Designing a Minibinder for a Bacterial Class I SAM-Dependent Methyltransferase

How does a small protein grip a surface crowded with arginines? This site on a bacterial class I SAM-dependent methyltransferase mixes these long, flexible cations with prolines, a few acids and exposed backbone. A binder must pay for stripping water from whichever polar groups it covers. Nothing here has been made or tested: structures and binding effects alike are computed.

Target sequence: MSDYDAVARYYDADHSDFADDLPFYRELARRTGGRVLEAMCGSGRLLVPLAEAGFRLTGIDSSPMMIERARSRIAAAGLGERIALHYGDVRREIPPGRHRLAIVALNSFMHLTSVADQLAALERIHRALEPDGLLAIDVFNPHARSLADSHGELALDRTFRLEDGTRVQKFVAQRANLAEQLNHVTFIYDEIDGADQVHRTTQCMILRWFYRYEIEHLMERAGFAVEAIYGSYDLDPFRGDSDIMLTVAQRRLRRRHRL

Starting binder, 93 residues: MKKEIVYKRLDYPDGTIAIYLVRKLGGGRVSYVELMMNKEGDADFSRIPMKLSWVEEWIEEDPELKEISEDEFRRVLYENVGDDPELVREVLR

Computed backbone of the complex, before any changes:
């Protein structure tokens, strides 16, 4: 079994039970009433339950392993006619269509570490939306003090079980570059077998966090009008102590005479 | 998609019109042009290389997306943004 397959399995097991955001996205999809796009959709955690709720969806992701897992999940649920799944990079291409809602969920936008990449992805999403279509972006709220106190210490994050019952301990080390707004994250997954042997898989990534006014300016620069910024999936206003920063913005056509 | 160039039109209930020019580039790719124009004179133009298979999937599945002639494409273009010849040239490039 390759390390790439193991990481995808751990990611799914770690996040497969997370459903706190589902009622929010279901209500937003009901409000917009049309086809839903999930950019950077991973293995289909949101795609499948939203399709089961009756929506038509397009998913795009650049990870071959996550796409393969999404295809299997969609096929197992019999949802192939409701979900159009695409292997692709949202910075370069997005399937055409008439989407009324676009979703970038669970910190996925943070993988776009440069402004150029962020704007490229937003331009593609902008073109995939109908006039006045909505975009929702879900990222964590950057608590600057907590980021500044991150010195690379290894901490137990959580324990979970794989589908076959194997226990996994997930450890996290974080080292933040405050000037660049880059968090160098190391995930360590220790798979513990029945003979007390440990198989360790390490995944390193760099995530870019966003401040509130920064994301607002980024949206406006990309041709979106910010409707709201929430601090919870229950529509609480964003505050300094909020855990998430959930931005809802509307596609605007550019005025020719103001360019 | 048998034709080298396909022209499409989509009308939205609020009076916004989208017109499309899709041109084969070879190698399983197309040039995908979208011009979306509302009644207030706002317009969005883009040209993106795209996978032919993705465009074919969309073209065949959307009943609201109507094929139009080159003449109708040009008529709509000039009627809505003809006062901007630079934009017209970019759309038709």

Each mutant is built on the running best, initially this starting binder, and compared with it.

1. G41R+D42Q+M50V+D62E. Binder G41 hydrogen-bonds through its backbone to target R256, and D42 lies along target L253, R254 and R255. M50 touches target P96, and D62 pairs with target R98. This mutant is flagged as probably far looser than the running best. No reliable pose emerges. Adding a cation and removing an acid beside arginines may be costly, but the four substitutions cannot be separated.

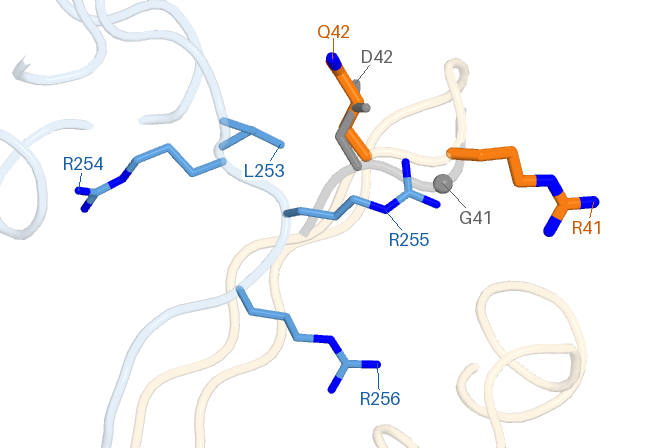
D42Q and G41R near target L253, R254, R255 and R256, with old side chains gray, new ones orange and target residues blue. Each close-up shows one of several predicted models, with close polar atoms joined by dashes; a bond that most other predictions lack is treated as absent in the text.

2. W58E. Binder W58, in the first helix, rests against target P96 and G97. Versus the running best, this variant is probably a much weaker binder. Glutamate still reaches P96 but not G97, and binder Y32 also leaves P96. A broad indole likely covers this uncharged patch far better than a carboxylate that prefers water.

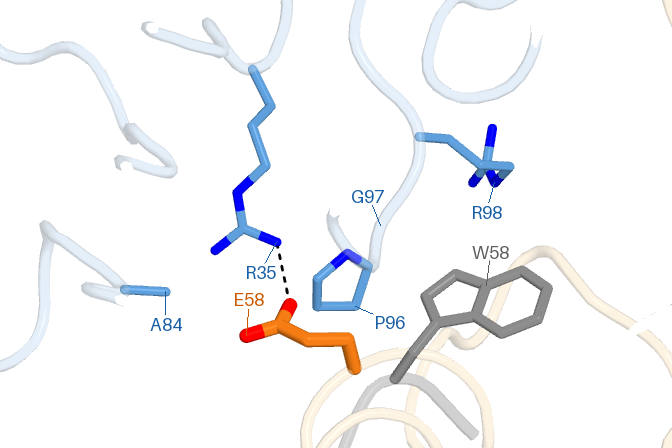
W58E with target P96, G97 and R98.

3. N38E+G41K. Binder N38 touches target L253, while the G41 backbone bonds to target R256. The mutant complex is likely far looser than that of the running best. Its pose is too uncertain to interpret. Both mutants that make position 41 cationic fare badly, suggesting repulsion or a need for glycine's flexibility, though neither isolates it.

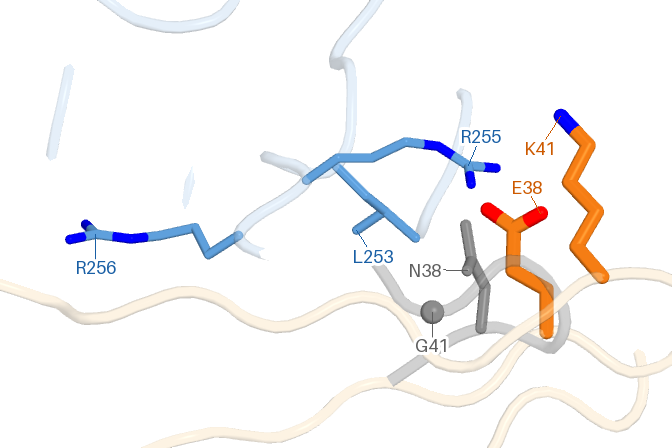
N38E and G41K with target L253, R255 and R256.

4. T16S+E34D+D44L+S46V. Binder T16 touches target P131, E34 pairs with target R251, and S46 lies against target R127. D44 forms salt bridges with both arginines, touches target L253 and bonds to the target R254 backbone. Our model estimates that these substitutions sharply diminish binding. It finds no dependable arrangement. Putting leucine into the polar network at 44 is one plausible cause.

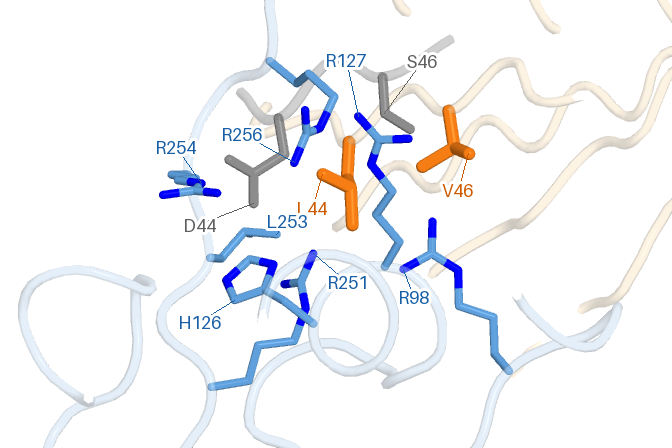
D44L and S46V with target R127, R251, L253 and R254.

5. E34Q. Binder E34, on the third strand, forms a salt bridge with target R251. When this substitution is introduced, predicted binding improves, and the mutant becomes the running best. Q34 hydrogen-bonds to the target R127 backbone, and binder W54 gains contact with target Y87. An amide can donate a hydrogen bond where a carboxylate cannot, which may outweigh the lost charge pair.

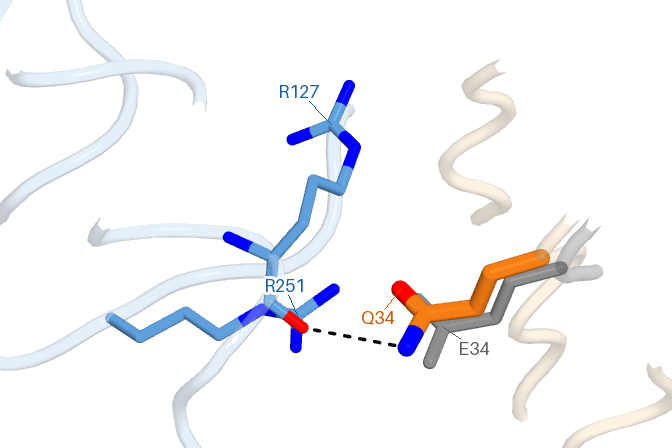
E34Q with target R127 and R251.

6. F45M+S46E+K51S+E57K. Binder F45 makes a backbone hydrogen bond to target R127, which S46 also touches. K51 bonds to the target Y87 backbone and pairs with target E93, while E57 bonds to target H86. It would seem that this set leaves predicted affinity far lower. No trustworthy pose results. Removing the polar links at 51 and 57 together could be responsible.

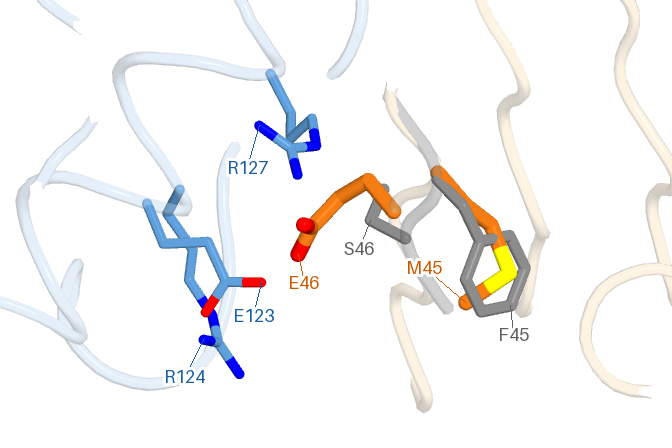
S46E and F45M with target E123, R124 and R127, the variant overlaid on the earlier design's pose.

7. N38D+E64H. Binder N38 meets target L253, and loop residue E64 lies against target R98. The pair is flagged as probably looser than the running best. Both contacts survive and H64 adds a hydrogen bond to R98, but binder W54 loses target Y87. Placing a charge against leucine may be the cost, although neither substitution is isolated.

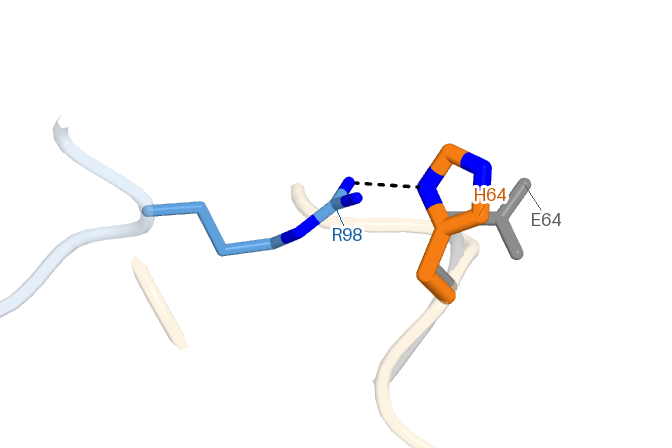
E64H with target R98.

8. Q34Y. Binder Q34 hydrogen-bonds to the target R127 backbone. Versus the running best, this variant is probably the weaker binder. Tyrosine leans on R127 and bonds to target R251, but the backbone bond disappears, as does binder W54's contact with target Y87. Glutamate also lacks that bond, so glutamine's advantage may lie there.

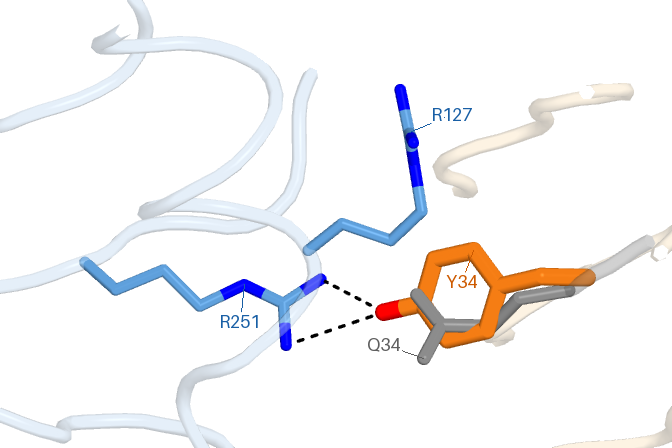
Q34Y with target R127 and R251.

9. E64A. Binder E64 rests against target R98. The complex bearing alanine is likely about as tight as that of the running best, which is retained. A64 only grazes R98, so the glutamate contact probably contributes little. An acid near an arginine is not automatically valuable.

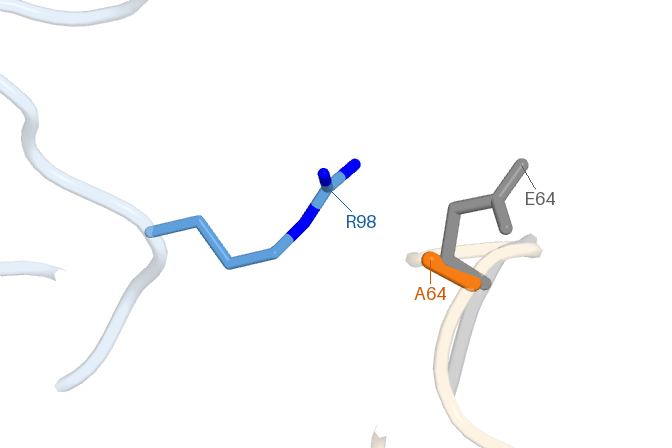
E64A with target R98.

10. A43S+K51Y. Binder A43 pairs backbone to backbone with target R254 and touches target R256. K51 engages target E93 and the Y87 backbone. Our model estimates that binding is greatly diminished. S43 preserves alanine's contacts, whereas Y51 finds no lasting partner, and binder Q34 loses its bond to target R127. Losing lysine's charge and hydrogen bonding is the likelier explanation, though it is not tested alone.

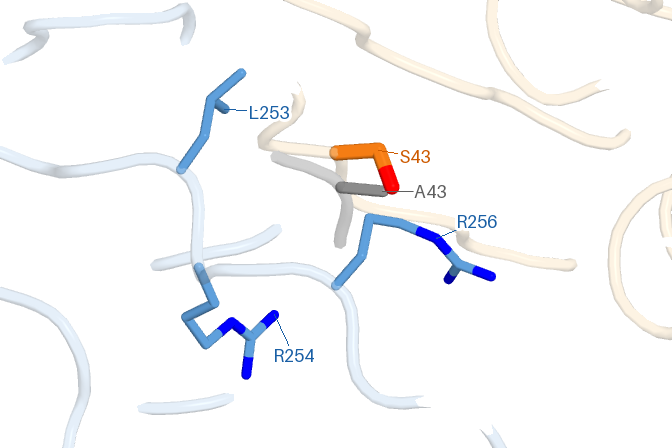
A43S with target L253, R254 and R256.

11. E57M. Binder E57, in the first helix, hydrogen-bonds to target H86. With methionine introduced, predicted binding declines. M57 still touches the histidine without bonding to it, and binder W54 loses target Y87. The imidazole seems to prefer a polar partner to a greasy one.

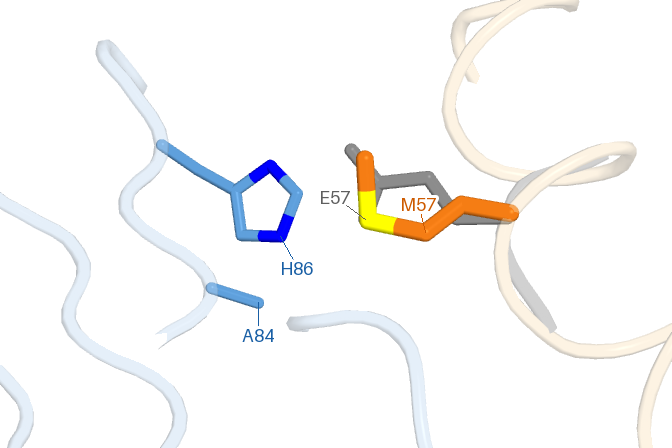
E57M with target A84 and H86.

12. M36L+S46R+E57R+E64D. Binder M36 nestles against target P131, R251 and L253. S46, E57 and E64 meet target R127, H86 and R98, respectively. It would seem that predicted affinity ends up much lower. The pose is unresolved. Two added arginines facing a cationic surface are reasonable suspects, but branched leucine might also fit poorly.

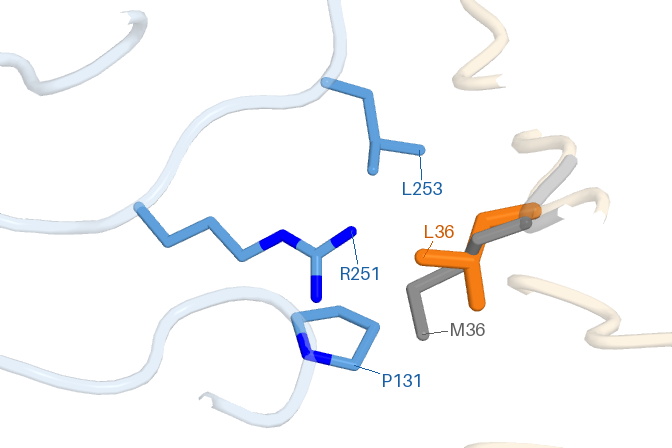
M36L with target P131, R251 and L253.

13. D83N. Binder D83, in a loop, forms a salt bridge with target R256. This mutant is flagged as probably indistinguishable from the running best, which stays. N83 has no persistent target contact. The bridge may be worth little because water competes for both charges.

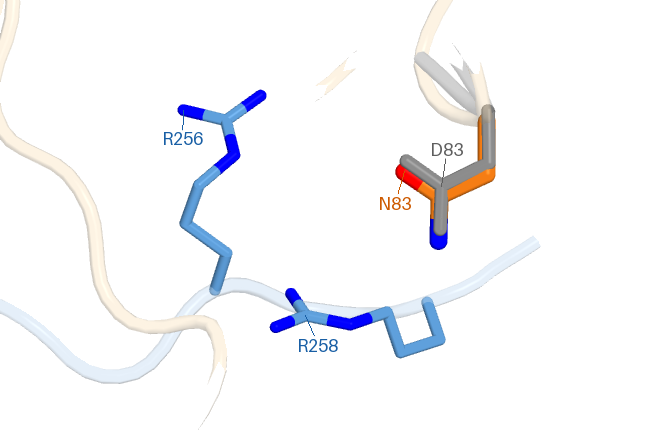
D83N with target R256 and R258.

14. D83M. The same binder aspartate, paired with target R256, now becomes nonpolar. Versus the running best, this variant is probably an equally good binder and is not carried forward. M83 makes no stable contact, binder V81 leaves R256, and binder D42 gains a salt bridge with target R255. Two unlike replacements now suggest that position 83 is permissive.

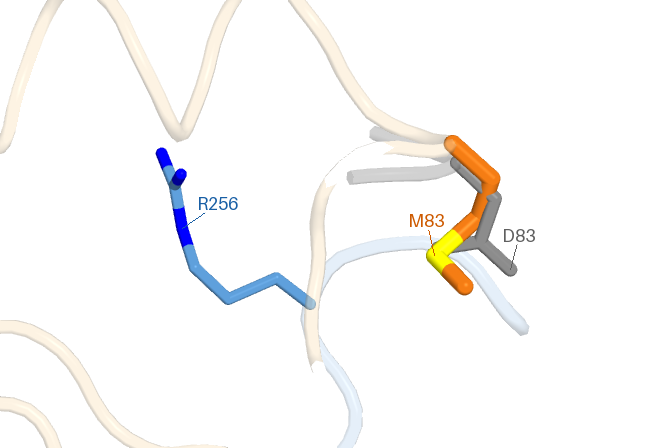
D83M with target R256.

15. P49E+E90Q. Binder P49, on the fourth strand, only brushes target R92 and E93, while E90, in the third helix, has no regular target partner. The mutant complex is likely tighter and becomes the running best. Neither new side chain gains a contact, but binder R29 forms a salt bridge with target E93. The effect may be indirect, and the contacts do not show which substitution causes it.

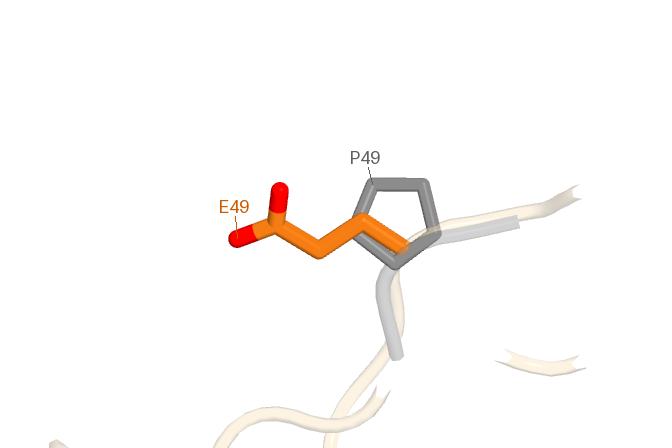
P49E, with no target residue close enough to be drawn.

16. Y32F+D44S+S46D+I48V. Binder Y32 touches target P96, and S46 touches target R127. D44 contacts target R127 and L253, pairs with R251 and bonds to the R254 backbone. I48 skims target R92, E93 and R124. Our model estimates that the set boosts binding, making it the running best. D46 forms salt bridges with R124 and R127, while S44 hydrogen-bonds to R251. F32 spans P96 and R127, and V48 settles against R124. Moving the acid along the strand to serve two arginines plausibly helps, but the credit belongs to the group.

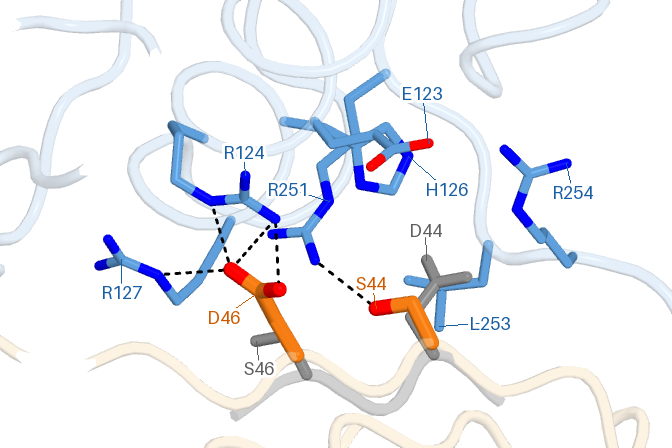
D44S and S46D with target R124, R127, R251 and R254.

The overall best carries Y32F+E34Q+D44S+S46D+I48V+P49E+E90Q. It has a confidently modelled interface and is predicted to bind far better than the start.

Final binder: MKKEIVYKRLDYPDGTIAIYLVRKLGGGRVSFVQLMMNKEGDASFDRVEMKLSWVEEWIEEDPELKEISEDEFRRVLYENVGDDPELVRQVLR

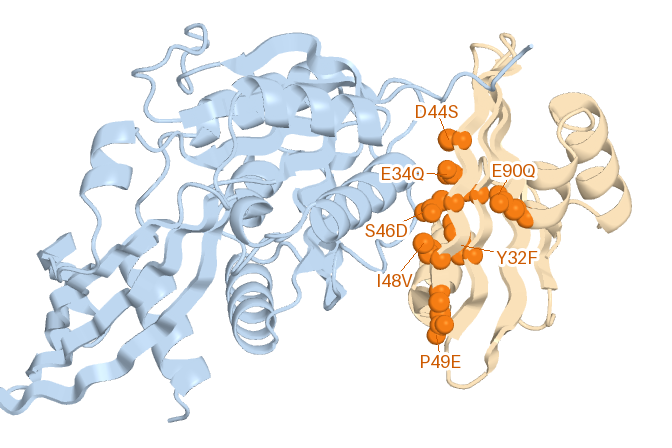
The whole final complex, with the target pale blue, the binder pale orange and side chains that differ from the start as orange spheres.

What does this target want? In single substitutions, the predictions favor a large aromatic at binder 58 over target P96, glutamine at 34 for the target R127 backbone, and glutamate over methionine at 57 near target H86, although that last bond is absent from the final model.

Grouped substitutions give less certain support for lysine at 51 beside target E93, and for aspartate at 46 between target R124 and R127, accompanied by F32, S44 and V48. E49 and Q90 are likewise favored only as a pair. The modelled interface also rests on binder W54 against target I60, H86 and P95, M36 against target P131 and L253, and backbone bonds from 41 and 43 to target R256 and R254.

The predictions argue against a charge at 58 or a bulky ring at 34 and, more tentatively, against cations at 41, 46 and 57. Acids appear useful only in particular places, since those at 64 and 83 can each be removed with little predicted effect.